The target was an HPt domain-containing protein from Pedobacter, possibly a single domain of it. Its site was almost wholly helical and mixed hydrophobic side chains with acidic and polar ones.

Target sequence: MPQPNSYTAPEYEYIDLSYIETLSNGDLAFEKEIVEIFIDQILEDLHLLNTNFNEGNFNQLKQSAHYMLPSISILGLENKLKTELEALDTLDAPYKILKKHVHTITMVCQKARKEAISLVHTL

Starting binder, a 116-residue nanobody (VHH): QLQLVESGGGLVQAGGSLRLSCTASGSAFLMGWFRQGPGKEREFVAVINTRGGSTYYVDSVKGRFTISRDNAKNTLYLQMNSLKSEDTAVYYCAALPYGRKGELYWGKGTRVTVSS

Co-folded model of the target and the binder:
């Protein structure tokens, strides 16, 4: 069980642990492993997302975004990326707008990954 | 509606091995095993990321237990070697399906008893 500590507990800008805490019902070993899964998986997901976008494989881009949803949701990023993920799911925005969304997803997930790495060191 | 059915539990002597199976009615993002020993709280045992195959274990089972998956059969396995009396528990399969937010889905459990 993590200790509450308003002085040293990190307040994360991107990740939100409320959902994973609900899933785990206080099992810290499970929480740690889920966060480690996010750390490992998200870089591969982002690589695939960007590759499919850059190569114009838009049906595969949509699938890539869909496959990211569980990882994004577990650490609470869905609230920050809802617009972007929905745009990729419908593919009904101009190319320049889709490019901006892929960039935003990439930046947010990379920053969330850094926070997740820091979190794992405290567990 | 994801359904999980465990099998493979039984009575085994300490030092022995068992393999548990869990068949899922559909695909999931994460699958794993939890266990609940007599008089204890349920605890995490192992989890596998079904897409990349990465595996993670609680420290007490590392080197003895191996989680694996057959994607074609939607079946999760737990190979349990070098069993100890402390491994006695009901073992539950758990899964997190694809999609937005969801709950862990649970099987009904399979009993493992390790005798000395």
């Amino acid at each position: 069980m993590p200790q509450p500590n308003s002085y040293t507990a990190p307040e994360y800008e991107y990740i939100d642990l409320s959902y994973i805490e609900t899933l785990s019902n206080g099992d810290l070993a499970f929480e740690k492993e889920i966060v480690e899964i996010f750390i490992d998986q998200i870089l591969e997901d982002l690589h695939l997302l960007n590759t499919n976008f850059n190569e114009g494989n838009f049906n595969q881009l949509k699938q890539s975004a869909h496959y990211m949803l569980p990882s994004i949701s577990i650490l609470g990023l869905e609230n920050k990326l809802k617009t972007e993920l929905e745009a990729l799911d419908t593919l009904d925005a101009p190319y320049k707008i889709l490019k901006k969304h892929v960039h935003t997803i990439t930046m947010v997930c990379q920053k969330a990954r850094k926070e997740a790495i820091s979190l794992v060191h405290t567990l | 509606q994801l359904q999980l059915v465990e099998s493979g539990g039984g009575l085994v002597q300490a030092g022995g091995s068992l393999r548990l199976s869990c068949t899922a009615s559909g695909s999931a993002f994460l699958m794993g095993w939890f266990r609940q020993g007599p008089g204890k709280e349920r605890e995490f045992v192992a989890v596998i990321n079904t897409r990349g195959g990465s595996t993670y274990y609680v420290d007490s089972v590392k080197g003895r237990f191996t989680i694996s998956r057959d994607n074609a059969k939607n079946t999760l396995y737990l190979q349990m070697n070098s069993l100890k009396s402390e491994d006695t528990a009901v073992y539950y399969c758990a899964a997190l399906p694809y999609g937005r937010k969801g709950e862990l889905y649970w099987g009904k459990g399979t009993r493992v008893t390790v005798s000395s």

Residues were numbered sequentially along each chain, not by an antibody scheme. All structures were modelled and all binding effects predicted from them, not measured. Each design was made from, and compared with, the best one so far, called the template.

## Design 1: F29I

F29I amounted to a predicted downgrade in binding. Binder Phe29 had rested against target Pro70 and Ile74, whereas the isoleucine design could not be placed reliably, leaving its contacts unknown.

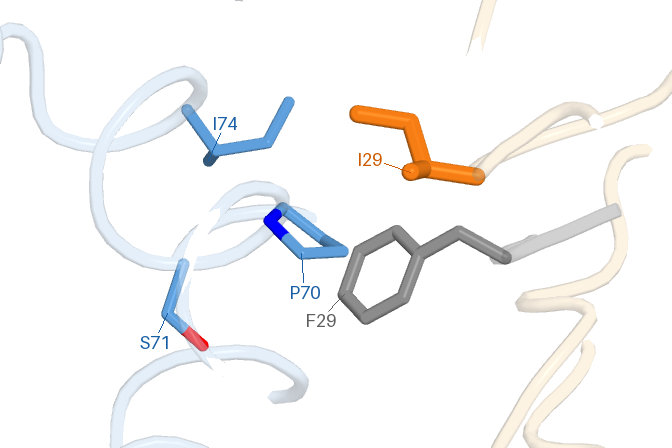
F29I is shown with the old side chain gray, the new one orange, and target Pro70, Ser71 and Ile74 blue. Each close-up shows one of several predicted models, with close polar atoms joined by dashes; a bond that most other predictions lack is treated as absent in the text.

## Design 2: V47A

With V47A in place, the binder roughly matched the template in predicted binding. Binder Val47 had touched target Ile37, and alanine made no lasting contact, suggesting that this one was dispensable. Valine was kept.

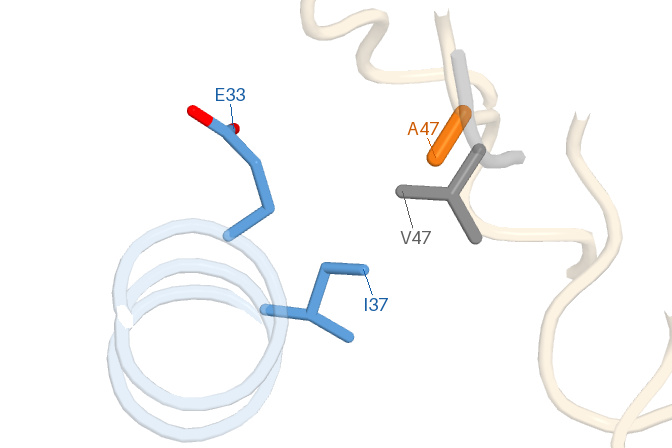
V47A is shown with target Glu33 and Ile37.

## Design 3: E103V

By the model's reckoning, the E103V design was a weaker binder than the template. Binder Glu103 had only grazed target Leu23, and the valine design gave no reliable pose, so the contacts did not explain the loss.

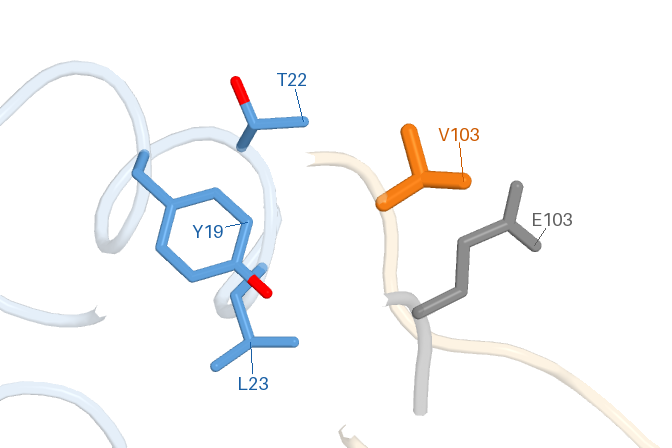
E103V is shown with target Tyr19, Thr22 and Leu23.

## Design 4: G102A

G102A left the predicted interaction essentially alone and was not kept. Binder Ala102 preserved glycine's backbone hydrogen bond to target Tyr19 and added packing against it. Losses elsewhere may have offset this: binder Arg51 gave up its hydrogen bond to the target Tyr67 backbone, and binder Tyr56 left target Glu36.

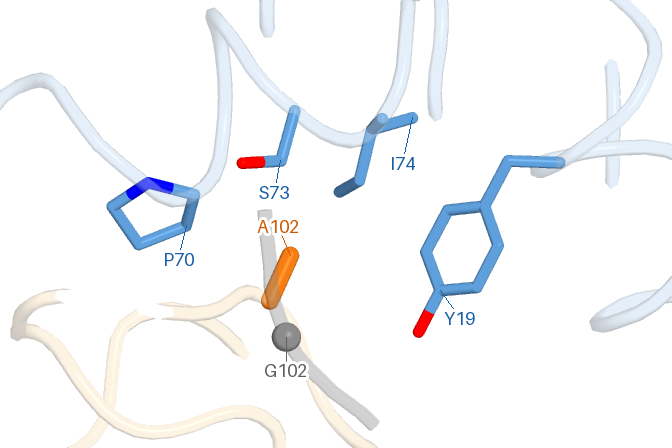
G102A is shown with target Tyr19, Pro70, Ser73 and Ile74, the old binder overlaid on the new pose.

## Design 5: G99K

G99K was a large upgrade to predicted binding, and this design became the template. Binder Gly99 had brushed target Leu69 and Pro70, while lysine held no steady contact, so the contacts did not account for the gain. A less flexible loop or longer-range attraction to the acidic target might have contributed.

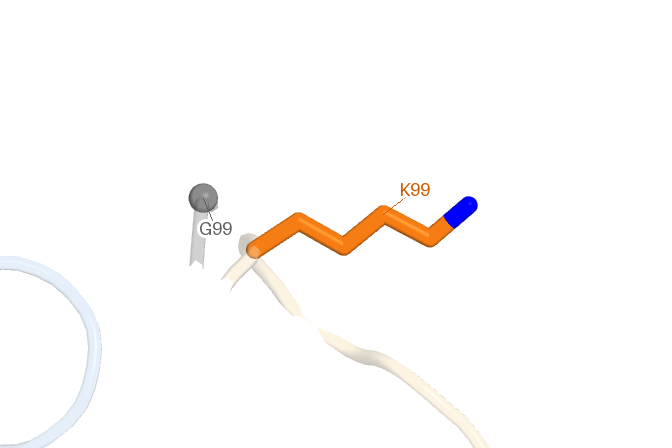
G99K is shown with no target residue near enough to draw.

## Design 6: R51D

Carrying R51D, the binder was predicted to underperform the template by a wide margin. Binder Arg51 had formed a salt bridge with target Asp45 and lain against Tyr67. Aspartate lost both contacts and sat near target Glu44, where like charges probably repelled. A contact gained between binder Val47 and target Ile37 did not compensate.

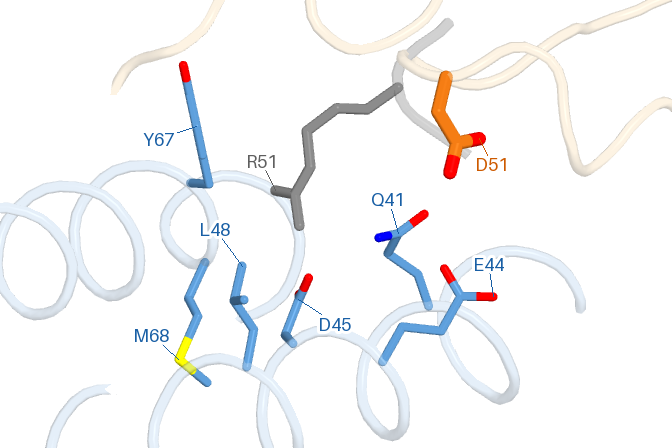
R51D is shown with target Gln41, Glu44, Asp45 and Tyr67.

## Design 7: G102P

The model rated the G102P design a stronger binder than the template, and the edit was carried forward with G99K. Binder Pro102 kept the backbone hydrogen bond to target Tyr19 and added packing against Tyr19 and Pro70. Binder Phe29 also reached target Ile37, and binder Tyr98 reached target His66. Proline's ring restricts the backbone and may have settled the loop as alanine could not.

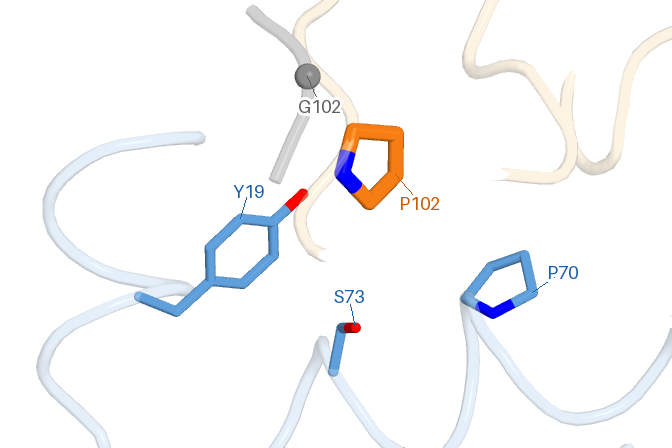
G102P is shown with target Tyr19, Pro70 and Ser73.

## Design 8: L104I

L104I made little difference to the computed interaction and was set aside. Both isomers at binder position 104 lay against target Leu23 and Phe30, which seemed to accept either shape, although binder Phe29 lost touch with target Ile37.

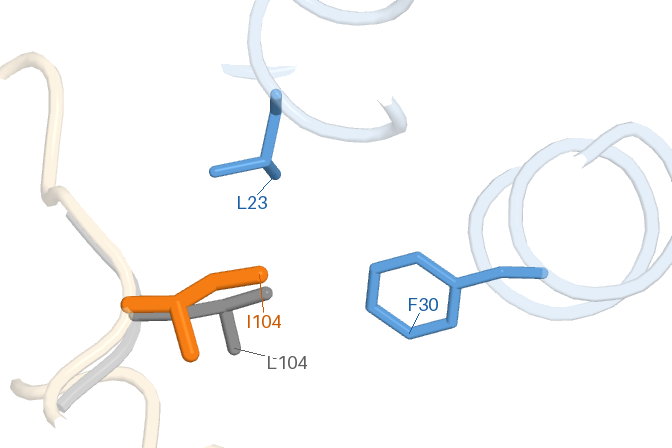
L104I is shown with target Leu23 and Phe30.

## Design 9: F29R

F29R was a severe downgrade to modelled binding. Binder Phe29 had covered target Ile37, Pro70 and Ile74. The arginine design had no dependable pose, but a charge would plausibly be costly to bury against these nonpolar residues.

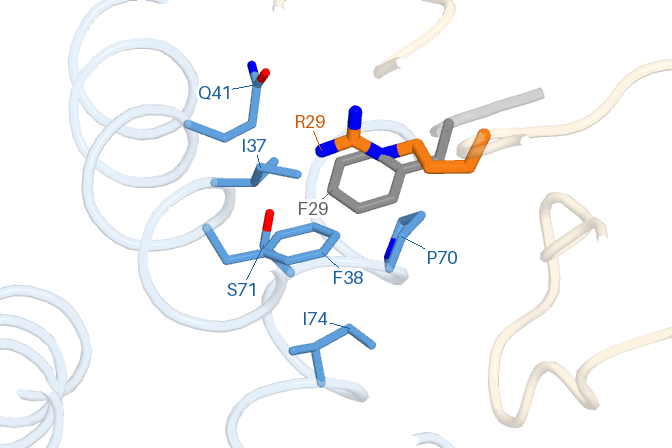
F29R is shown with target Ile37, Phe38, Pro70 and Ile74.

## Design 10: R100G

With R100G in place, the binder fell short of the template in predicted binding. Binder Arg100 had packed against target Leu69 and Glu78, forming a salt bridge with the latter, and glycine kept none of this. Binder Tyr98 also left target His66, and binder Lys101 lost its backbone hydrogen bond to target Ser73, consistent with a looser loop.

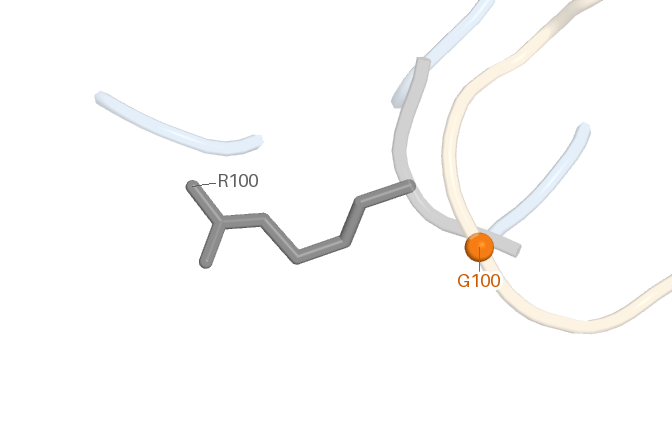
R100G is shown with the old binder overlaid on the new pose and no target residue close enough to draw.

## Design 11: Y98L

By the model's estimate, the Y98L design bound about as well as the template, which was retained. Binder Leu98 kept tyrosine's contacts with target Tyr67 and Pro70 but not His66. Other shifts may have balanced out: binder Lys101 gained a backbone hydrogen bond to target Tyr19 and binder Pro102 met target Ile74, while binder Phe29 left target Ile37 and Ile74.

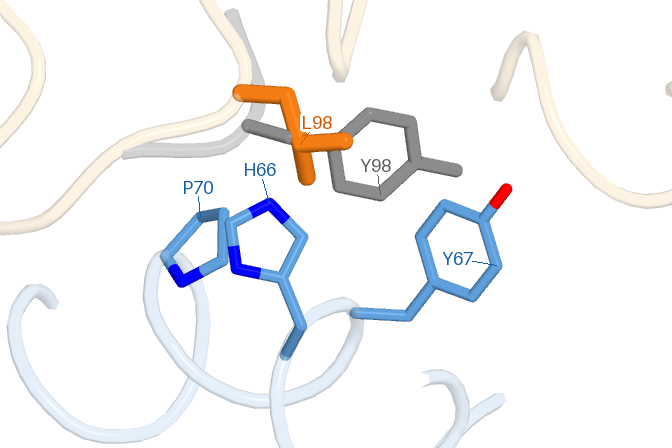
Y98L is shown with target His66, Tyr67 and Pro70.

## Design 12: P102Q

The predicted effect of P102Q was to weaken the interaction. Binder Gln102 retained the backbone hydrogen bond to target Tyr19 but lost proline's packing against Tyr19 and Pro70. Binder Tyr98 and Lys101 lost their respective links to target His66 and Ser73, again suggesting that proline organized the loop.

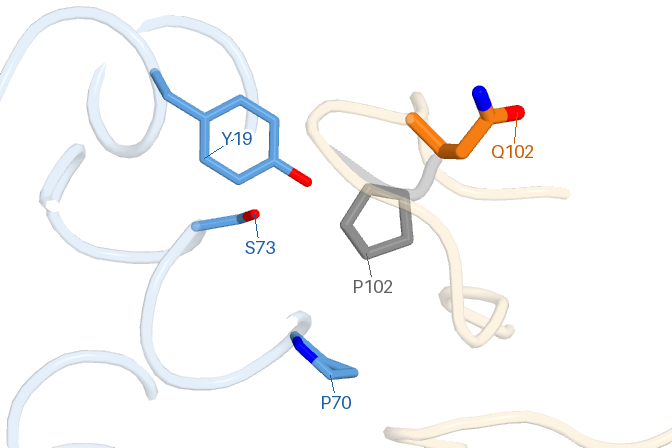
P102Q is shown with target Tyr19, Pro70 and Ser73.

## Design 13: F29M

F29M counted as a downgrade to computed binding. Binder Met29 stayed on target Pro70 but exchanged Ile37 and Ile74 for Phe38 and Gln41. Since isoleucine had also fared worse, the patch appeared to prefer an aromatic ring over hydrophobicity alone.

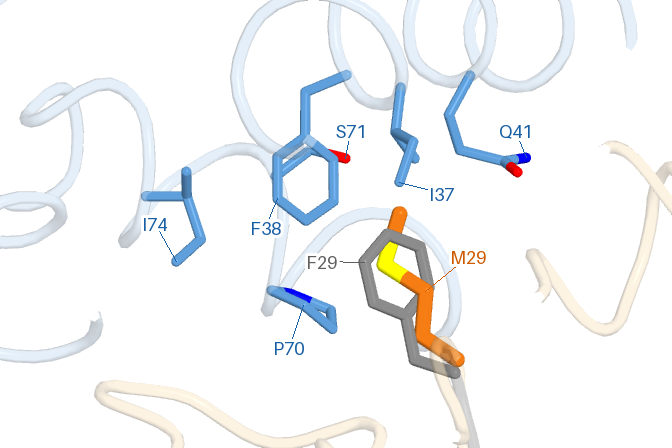
F29M is shown with target Ile37, Phe38, Gln41, Pro70 and Ile74.

## Design 14: N49R

With N49R, the binder was predicted to be about level with the template, so asparagine stayed. Binder Arg49 kept the hydrogen bond to target Gln41, packed against Ile37, Asp40 and Gln41, and formed a salt bridge with Glu44, while binder Tyr98 left target His66. The added contacts brought no evident benefit.

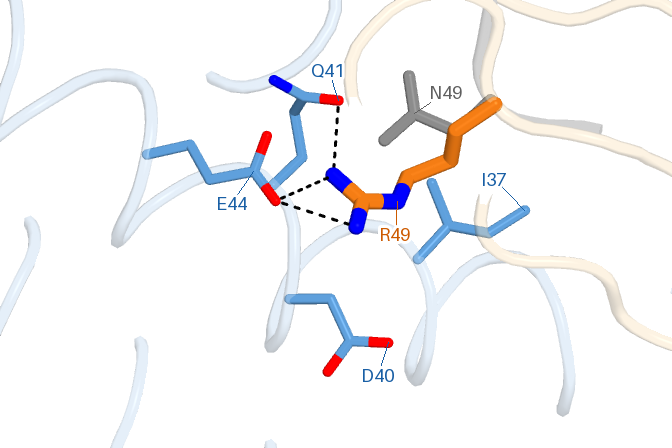
N49R is shown with target Ile37, Asp40, Gln41 and Glu44.

## Design 15: N49K

The model judged the N49K design a weaker binder than the template. Binder Lys49 also kept the hydrogen bond to target Gln41, touched Ile37 and paired with Glu44, but binder Phe29 lost target Ile74. For both lysine and arginine, desolvating and ordering a long charged side chain may have cancelled the salt bridge's value.

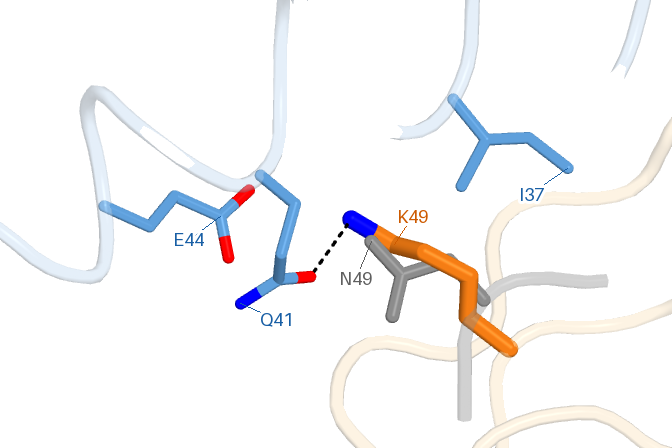
N49K is shown with target Ile37, Gln41 and Glu44.

## Design 16: L30F

L30F was a neutral edit for predicted binding and was not adopted. Phenylalanine at binder position 30 kept leucine's contact with target Ile37 and also reached the target's own Phe30, so extra bulk seemed tolerated but unrewarded.

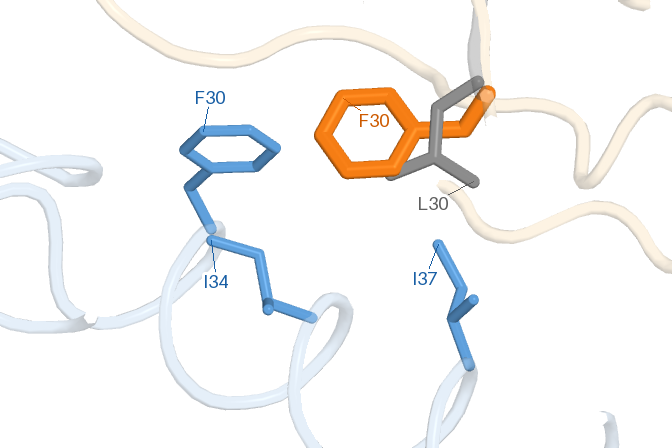
L30F is shown with target Phe30, Ile34 and Ile37.

## Design 17: R100L

With R100L in place, the binder outperformed the template in predicted binding and replaced it. Binder Leu100 stayed against target Leu69 but gave up arginine's packing and salt bridge with Glu78. Taken with the glycine result, this suggested that nonpolar contact with Leu69 mattered more than the charge pair.

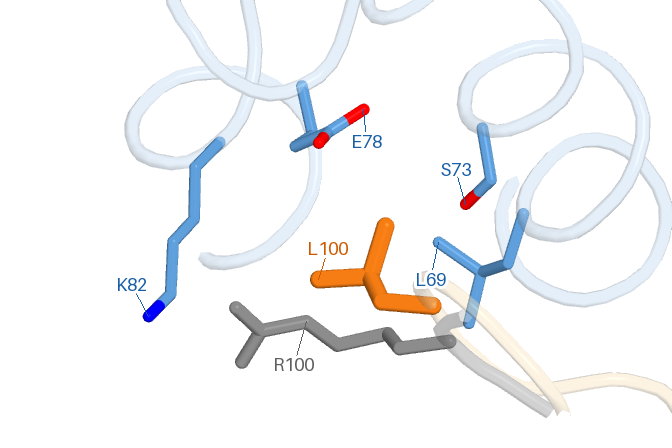
R100L is shown with target Leu69, Ser73, Glu78 and Lys82.

## Design 18: L30P

L30P greatly weakened the modelled interaction. Binder Pro30 met target Phe38 instead of Ile37, binder Phe29 lost target Ile37 and Pro70, and binder Phe44 lost its backbone hydrogen bond to target Asp27. New hydrogen bonds from binder Thr50 to target Gln41, and contact between binder Arg51 and target Glu44, did not make up for this. Proline may have distorted the backbone and shifted the binder.

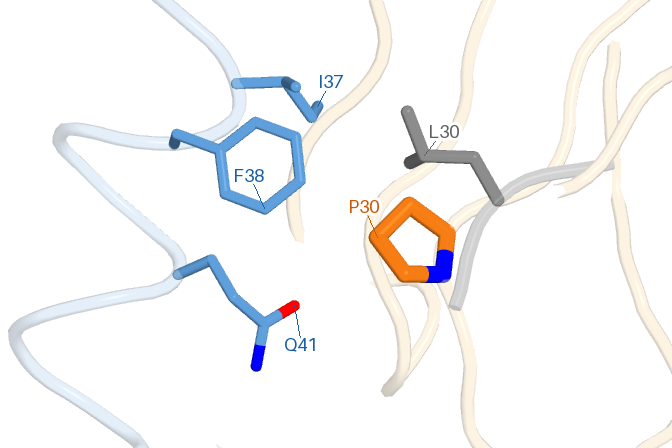
L30P is shown with target Ile37, Phe38 and Gln41.

## Final design and target preferences

The best design overall was design 17, G99K+R100L+G102P. It was predicted to bind far better than the starting nanobody, and its interface was modelled with confidence.

Final sequence: QLQLVESGGGLVQAGGSLRLSCTASGSAFLMGWFRQGPGKEREFVAVINTRGGSTYYVDSVKGRFTISRDNAKNTLYLQMNSLKSEDTAVYYCAALPYKLKPELYWGKGTRVTVSS

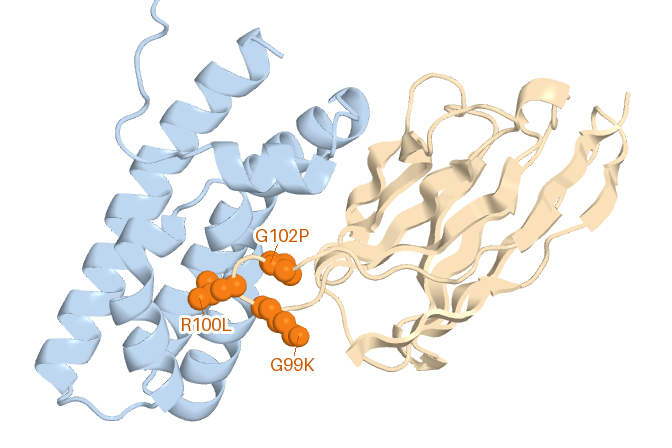
The whole final complex is shown with the target pale blue, the binder pale orange, and the G99K+R100L+G102P side chains as orange spheres.

The predictions favored a hydrophobic center, with aromatic binder Phe29 on target Ile37, Pro70 and Ile74, and leucine or phenylalanine at binder position 30. They also favored positive binder Arg51 opposite target Asp45, and a binder loop carrying Lys99, nonpolar Leu100 against target Leu69, and rigid Pro102 against target Tyr19. Binder Phe34, Phe44 and Tyr56 contacted the target stretch from Asp27 to Asp40 but were never varied. Binder positions 47, 98 and 104 tolerated the nonpolar replacements tried, and neutral Asn49 sufficed opposite target Gln41.

The binder changes to avoid, by the same predictions, were aliphatic or charged replacements at 29, proline at 30, lysine at 49, an acid at 51, glycine at 100, glutamine for proline at 102 and valine at 103.